The target is a cupin type-2 domain-containing protein from bacteria: MSDAKVVRLEDTEVVPFGPLAHYQPIIGDDEGTTPIRTGIQTSQPGYEAPLHSHPYLEILHILDGTAEAWFEGHEDRKVLLRKGDTIALPPGVPHSFRVVGDEVLRLLGTHVSPRRIVAYRDGGPTDGRGYRVDDSETPGPDRS

The starting antibody Fv, with heavy (H:) and light (L:) chains each numbered sequentially: VH: QITLKESGPTLVKPTQTLTLTCTFSGFLLSLSEVDASWIRQPPGKALEWLASIFFLNWKVYNPSLKSRLTVTKDTSKNQVVLTMTNMDPVDTATYYCARIEDFALAYWGQGTLVTVSS VL: DIQMTQSPSSLSTSVGDRVTITCRASQDVVTVLAWYQQKPGKAPKLLIYDADKLHSGVASRFSGSGSGTDFTFTISSLQPEDVATYFCQQTIDLPWTFGQGTKLEIK

Backbone model:
């Protein structure tokens, strides 16, 4: 496979998502040269993603552990997601998810966009790479 | 070249249901997934987004109008259709359809003025 | 809802002048901000998407800049055919919202 691009997870950047989670981007670059972006999120028990949306399709596939996800205004209709499950999240609709139980959650996230764009409901800013800004690196709201 | 054209009634009485059709030319909805929006502009006023339909047949609506709106896609006719119930004179506006690309409304129809009066 | 506030509401200037229009969002829209031109009796035309990217076929005298909440649209040298209303739009979060527009005229 002379022209294949191989990314080894152990060689990827680790982006902290607060004290309980981190994200490892796989496919994508800062120049936006790929039509999609992928990454692995690892989240400890107690993690909850801040309520947020994307202007594009997001797909989450559960590799390990259990999560529940919901849309803003529909917190009574949470969807349970276990290993092997996939959820597709529509553009522009705020959502969140949390780790359920005592196992570490691992998921493959796919953003159907050349750039990572996240709009946080609380208005929190993002940096030029689309990651939530926390000026002091103090523990804050969980990230996704 | 991609073109969009709105069609439907230009005069509607209060309480009636408006149905507008956006017909696409220059590509086939059956061959590619296209994201489309409906927008309106009352005379002399700002544009207002009404509804969008995305791939996987996802539909999103302006919350202030959600109970009155339905958007559908008919790929066999190369069309996107908007239905708006219980029309009122304040709904008098030019109605546009548009194709979404790169998070923007890249191609617009010419618009159709809909007047709501008795 | 994210409110989009444009300034100025109208502008009268001369051919060849540099024109600047601003758009402020009530919340962070990152760079998910578009600029449209609308001539009287016509549909809007996309000029700038993603804050600073020129849409295909748009003249290079048009440009955009900004991120977050403060955005600027610029015409480097005004031409007679640029008489129109210009408005911004965010598409990061529903409902998608437009600025009220800036009417541009030539003295």
């Amino acid at each position: 496979m002379s022209d294949a691009k191989v990314v080894r997870l152990e060689d990827t950047e680790v982006v902290p998502f607060g004290p309980l989670a981190h994200y490892q981007p796989i496919i994508g670059d800062d120049e936006g040269t790929t039509p999609i972006r992928t990454g692995i999120q690892t989240s400890q028990p107690g993690y909850e993603a801040p309520l947020h949306s994307h202007p594009y399709l997001e797909i989450l596939h559960i590799l390990d552990g259990t999560a529940e996800a919901w849309f803003e205004g529909h917190e009574d209709r949470k969807v349970l997601l276990r290993k092997g499950d996939t959820i597709a999240l529509p553009p522009g609709v705020p959502h969140s998810f949390r780790v359920v139980g005592d196992e570490v959650l691992r998921l493959l996230g796919t953003h159907v966009s050349p750039r990572r764009i996240v709009a946080y409901r609380d208005g929190g800013p993002t940096d030029g790479r689309g990651y939530r800004v926390d000026d002091s690196e103090t523990p804050g709201p969980d990230r996704s | 070249q991609i073109t969009l054209k709105e069609s439907g009634p230009t005069l509607v009485k209060p309480t009636q249901t408006l149905t507008l059709t956006c017909t696409f030319s220059g590509f086939l909805l059956s061959l590619s997934e296209v994201d489309a929006s409906w927008i309106r502009q009352p005379p002399g006023k700002a544009l207002e987004w009404l509804a969008s339909i995305f791939f996987l047949n996802w539909k999103v609506y302006n919350p202030s109008l959600k109970s009155r709106l339905t958007v559908t896609k008919d790929t066999s006719k190369n069309q996107v259709v908007l239905t708006m119930t219980n029309m009122d004179p304040v709904d008098t506006a030019t109605y546009y359809c548009a194709r979404i690309e790169d998070f923007a409304l890249a191609y617009w129809g010419q618009g159709t003025l809909v007047t709501v009066s008795s | 809802d994210i409110q989009m506030t444009q300034s100025p509401s109208s502008l009268s200037t001369s051919v060849g002048d540099r024109v600047t229009i601003t758009c402020r969002a009530s919340q962070d829209v990152v760079t998910v901000l578009a600029w449209y031109q609308q001539k009287p009796g016509k549909a809007p035309k996309l000029l700038i998407y993603d804050a600073d990217k020129l849409h295909s076929g748009v003249a290079s005298r048009f440009s955009g800049s900004g991120s977050g909440t403060d955005f600027t649209f610029t015409i480097s040298s005004l031409q007679p055919e640029d008489v129109a209303t210009y408005f911004c739009q965010q598409t990061i979060d529903l409902p998608w919202t437009f600025g009220q527009g800036t009417k541009l005229e030539i003295k």

All structures and binding effects described here, however plausible, are computed predictions and not measurements.

Design 1 makes the mutation L:V32L in CDR-L1, where valine rests against target residues P55 and I117. Is it predicted to bind better than the starting design?

Result: No, they are on par, so the start remains the running best. Leucine touches the same two residues, while L:V30 loses its contact with I117. The extra carbon appears to add little.

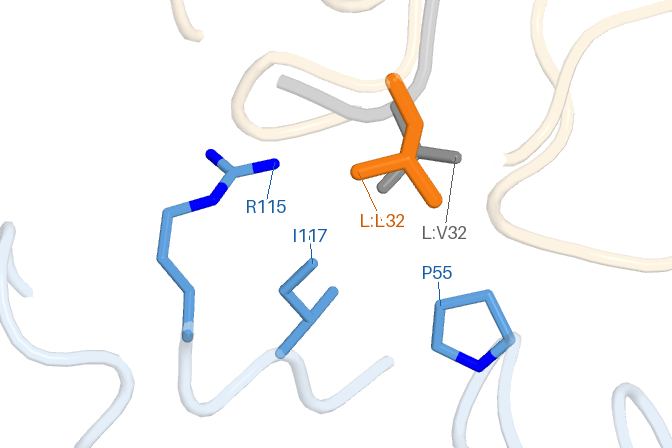
L:V32L near target P55, R115 and I117, with the old side chain gray, the new one orange and target residues blue. Throughout, dashed lines are the polar contacts of just the one model drawn; only those that persist from model to model count as bonds in the text.

Design 2 tries L:V30W at a CDR-L1 valine lying against target I117. Is this a predicted improvement or a regression in binding?

Result: A regression. Tryptophan keeps I117 and also reaches target T126 and G130, so lost contacts do not explain it. The site may simply suit a smaller side chain.

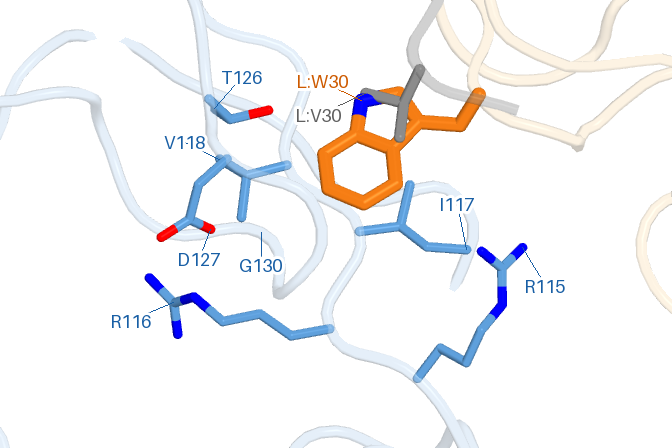
L:V30W with target I117, T126 and G130.

Design 3 introduces L:T31D in CDR-L1, where threonine hydrogen-bonds to target R115. Which prediction fits: stronger binder, weaker binder or no change?

Result: Stronger predicted binding, and L:T31D is carried forward. Aspartate forms a salt bridge with R115. Elsewhere, L:V30 gains target A119, L:I92 gains P55 and L:D93 hydrogen-bonds to S53, while H:F55 loses L57 and H:W58 loses P91. The charge pairing may help here, but so may these wider shifts.

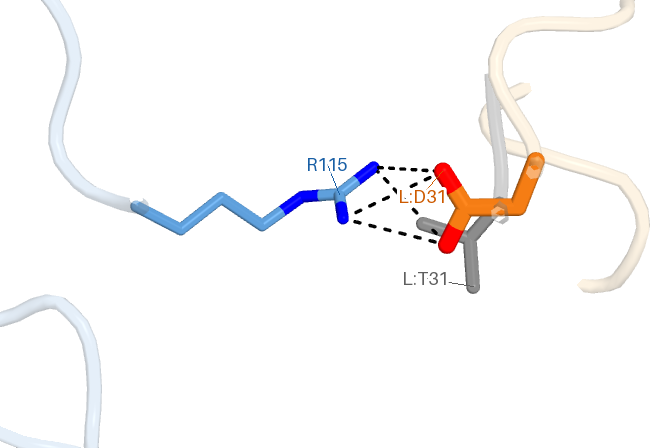
L:T31D beside target R115.

Design 4 combines L:D31P with L:D50L in CDR-L2, replacing two aspartates salt-bridged to target R115. Does this compromise predicted binding?

Result: Yes, severely. L:P31 has no stable contact, and L:L50 only grazes target I117. Hydrogen bonds from L:Q27 to target R121 and from L:D93 to S53 vanish, though H:F55 regains L57. Leaving R115 without either acidic partner is a plausible cause, but neither mutation can be blamed alone.

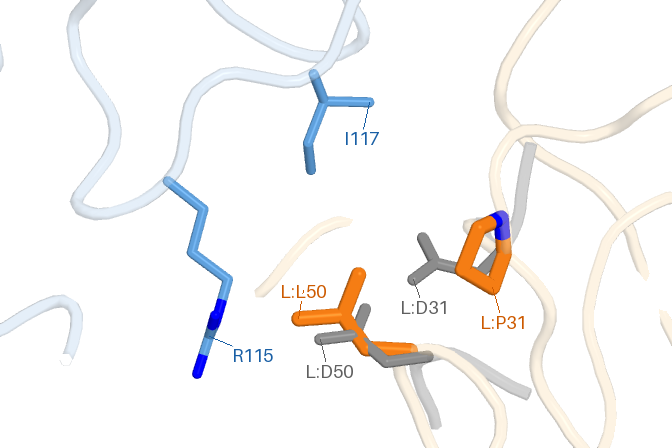
L:D31P and L:D50L with target R115 and I117.

Design 5 makes L:V30L, where valine now touches target I117 and A119. Is this version expected to bind better than the running best?

Result: No, it is a poorer binder in the prediction. Leucine keeps A119 but loses I117, while H:F55 recovers target L57. Both larger replacements have fared worse, suggesting that compact valine fits this spot.

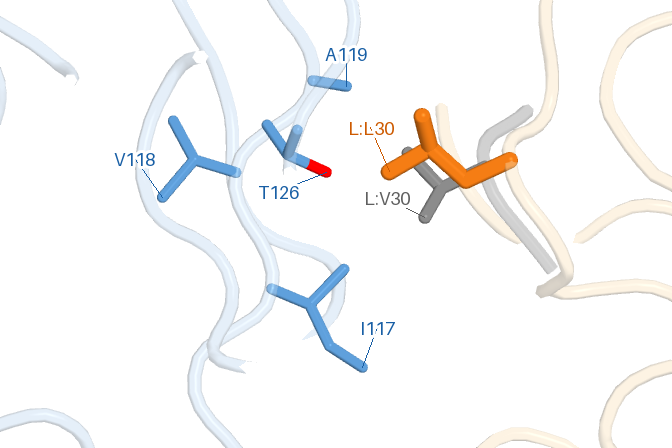
L:V30L near target I117 and A119.

Design 6 places L:L94V in CDR-L3, where leucine lies against target G92 and their backbones share a hydrogen bond. Does modelled binding improve or regress?

Result: It regresses sharply. Valine preserves both G92 interactions. L:I92 gains a backbone hydrogen bond to target S53 but loses P55, and L:V30 loses A119. The shorter side chain may change how the light chain sits.

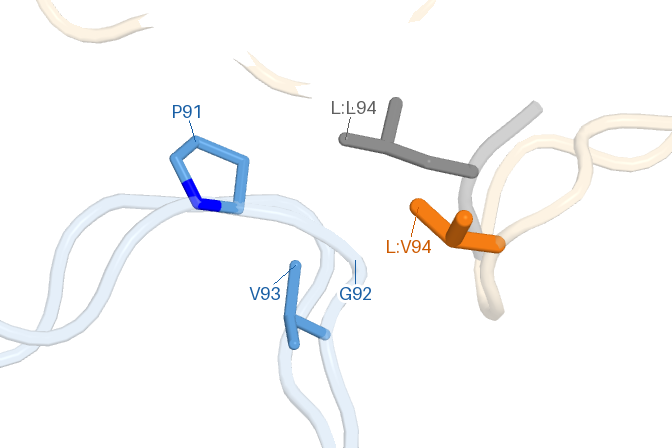
L:L94V with target P91, G92 and V93.

Design 7 tries L:L94D at the same leucine beside target G92. Is the predicted binder stronger, weaker or unchanged?

Result: Much weaker in the prediction. The backbone hydrogen bond survives, but the packing against G92 is gone. A short, charged side chain probably pays for shedding water without finding a partner.

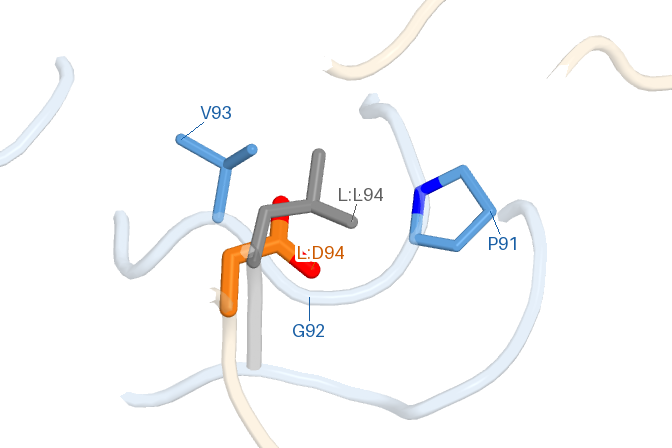
L:L94D with target P91, G92 and V93.

Design 8 pairs L:I92M and L:W96Y in CDR-L3. The isoleucine touches target P55 and A119, and the tryptophan has no lasting target contact. Does predicted binding suffer?

Result: No, it is predicted to strengthen, and both mutations join the running best. Methionine contacts target H54, P55, I117 and A119, while tyrosine just brushes P91. Flexible methionine may fill this largely nonpolar patch better, although the two contributions cannot be separated.

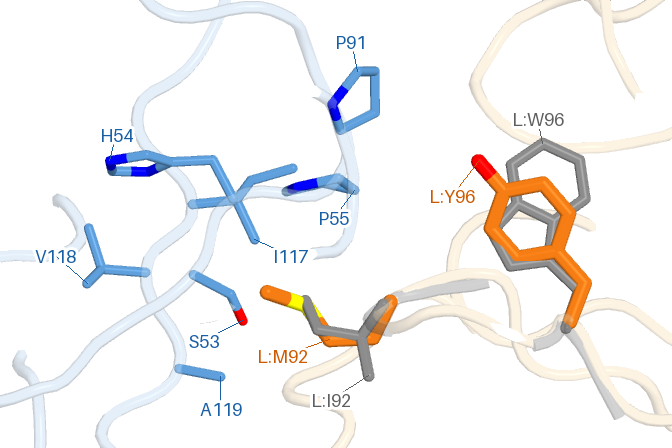
L:I92M and L:W96Y among target H54, P55, P91, I117 and A119.

Design 9 makes H:V60F in CDR-H2, where valine has no consistent contact with the target. Is it a better predicted binder than the running best?

Result: Yes, and H:V60F is kept. Phenylalanine settles against target P90 and V93, and H:F55 and H:W58 both gain P91. The larger ring likely reaches a hydrophobic surface that valine could not.

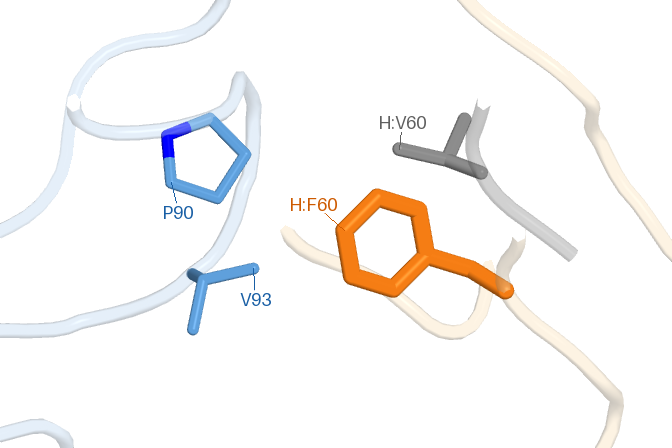
H:V60F beside target P90 and V93.

Design 10 restores threonine with L:D31T, replacing an aspartate salt-bridged to target R115. Is that an improvement or a regression in computed binding?

Result: Neither; it performs on par, and aspartate stays. Threonine hydrogen-bonds to R115 again. With L:D50 present and the interface extended elsewhere, this charge may matter less than it did earlier.

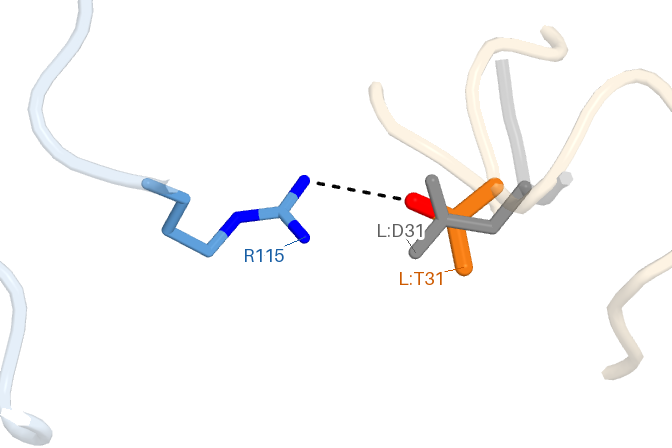
L:D31T beside target R115.

Design 11 applies L:D50P to the other aspartate paired with target R115. Should we expect stronger binding, weaker binding or no change?

Result: No change is predicted, so L:D50 stays. Proline hardly reaches R115, but a close approach between the positive L:K53 and R115 also disappears. Losing a repulsion may offset losing an attraction.

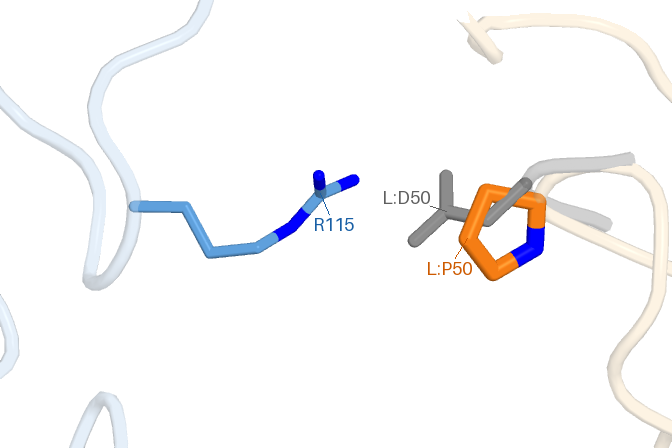
L:D50P beside target R115.

Design 12 combines H:W58V and L:M92W. The CDR-H2 tryptophan covers target L57 and A88 through P91, while the methionine touches H54, P55, I117 and A119. Is modelled binding compromised?

Result: Yes, greatly. No reliable binding pose emerges, so the new contacts are unknown. Removing a broad aromatic contact, crowding the methionine's site, or both could be responsible.

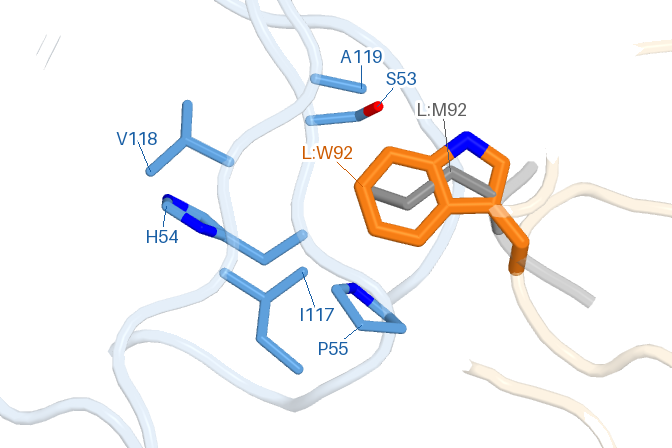
L:M92W with target H54, P55, I117 and A119.

Design 13 joins H:F55V in CDR-H2 with L:L94I. The phenylalanine touches target L57 and P91, and the leucine sits against G92. Is the pair predicted to outperform the running best?

Result: No, they are level, and neither mutation is kept. Valine only skims L57, while isoleucine retains the packing and backbone hydrogen bond at G92. Unless the effects cancel, the ring seems dispensable and isoleucine large enough to stand in for leucine.

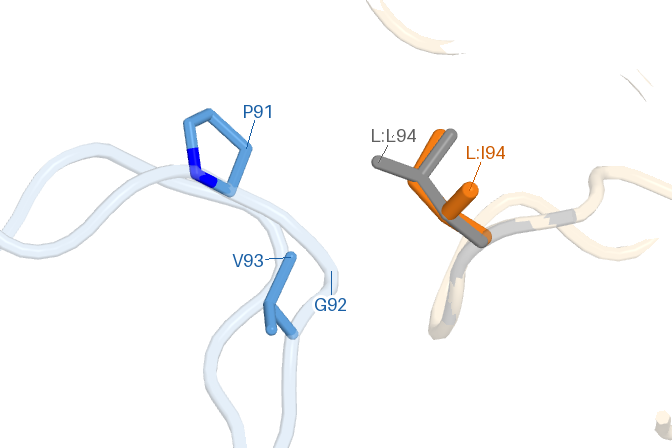
L:L94I with target P91, G92 and V93.

Design 14 makes H:F103K in CDR-H3 and L:D28N in CDR-L1. The phenylalanine lies against target P55, Y56 and I117, and the aspartate grazes A119. Does predicted binding advance or regress?

Result: Neither, so the running best stands. Asparagine still grazes A119. Lysine keeps P55, loses Y56 and I117, and brings its positive charge near target R115. These contacts do not explain why the pair is tolerated.

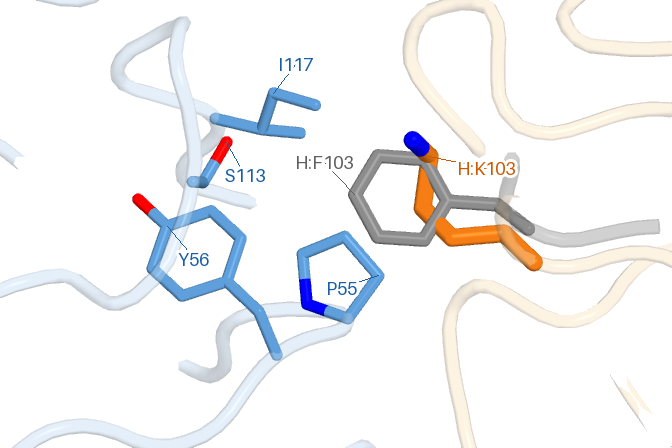
H:F103K near target P55, Y56 and I117.

Design 15 tries L:D50N, putting a neutral amide where aspartate forms a salt bridge with target R115. Is computed binding stronger, weaker or the same?

Result: About the same, and the mutation is not kept. Asparagine makes only slight contact with R115, and L:K53 is no longer close to that arginine. As with proline, the two changes may balance.

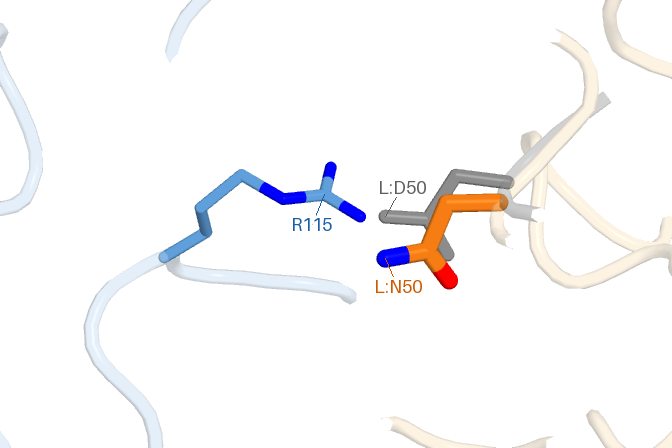
L:D50N beside target R115.

Design 16 uses H:F55W to enlarge the ring touching target L57 and P91. Does that harm predicted binding?

Result: No, predicted binding is intact but no better, so phenylalanine stays. Tryptophan holds L57 and loses P91, again suggesting that this position tolerates nonpolar side chains of different sizes.

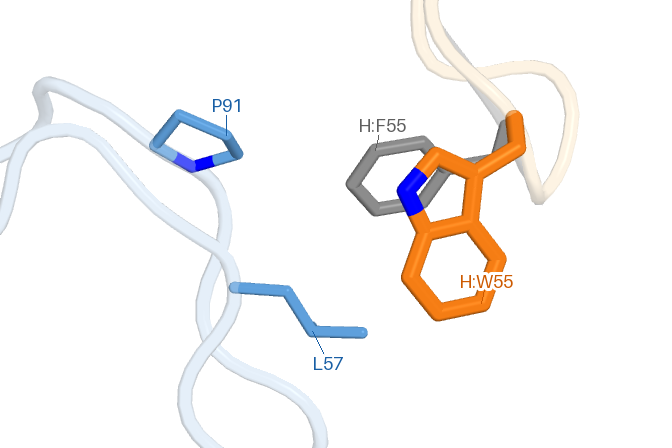
H:F55W with target L57 and P91.

Design 17 makes L:L94H, where leucine has both packing and a backbone hydrogen bond with target G92. Is it expected to bind better than the running best?

Result: No, they are on par, and leucine stays. Histidine keeps the backbone bond and trades the packing for a hydrogen bond to the backbone of target P91, while H:F55 loses P91. The new bond may compensate for the lost packing.

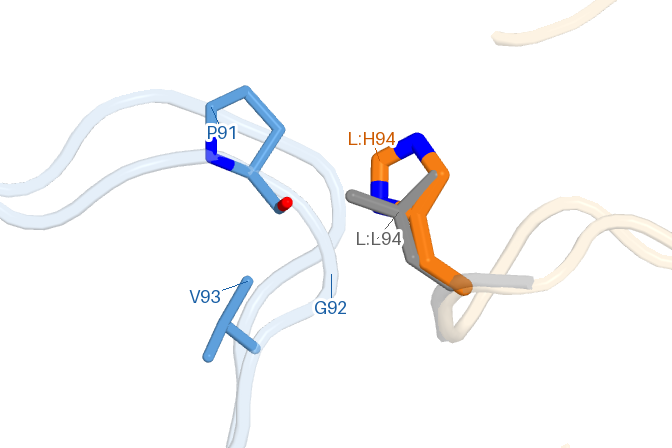
L:L94H with target P91, G92 and V93.

The overall best is design 9, which carries L:T31D, L:I92M, L:W96Y and H:V60F. It has a confidently modelled interface and is predicted to bind far better than the start.

Its sequence: VH: QITLKESGPTLVKPTQTLTLTCTFSGFLLSLSEVDASWIRQPPGKALEWLASIFFLNWKFYNPSLKSRLTVTKDTSKNQVVLTMTNMDPVDTATYYCARIEDFALAYWGQGTLVTVSS VL: DIQMTQSPSSLSTSVGDRVTITCRASQDVVDVLAWYQQKPGKAPKLLIYDADKLHSGVASRFSGSGSGTDFTFTISSLQPEDVATYFCQQTMDLPYTFGQGTKLEIK

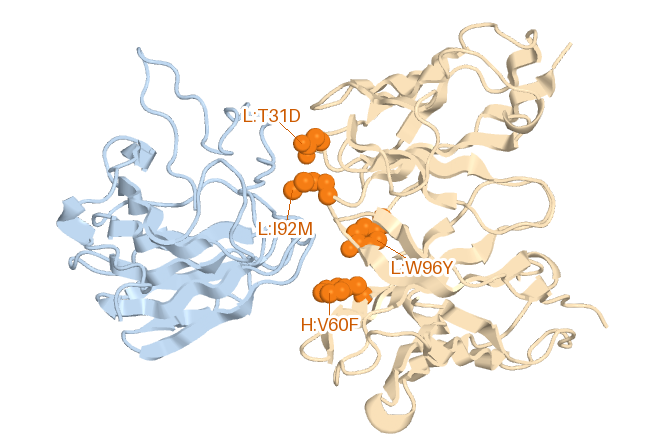
The final complex, with the target pale blue, the binder pale orange and side chains that differ from the start as orange spheres.

Against this target, the predictions favor nonpolar coverage of two patches. Aromatic H:W58 and H:F60 cover the region around target P90, while compact L:V30 and flexible L:M92, introduced together with L:Y96, meet the surface around P55, I117 and A119. They also favor an acidic partner for target R115, although either L:D31 or L:D50 can be replaced while the other remains. Beside target G92, L:94 accepts leucine, histidine or, in the pairing tried, isoleucine.

The changes to avoid are larger side chains at L:30, valine or aspartate at L:94, and the combinations L:D31P with L:D50L and H:W58V with L:M92W.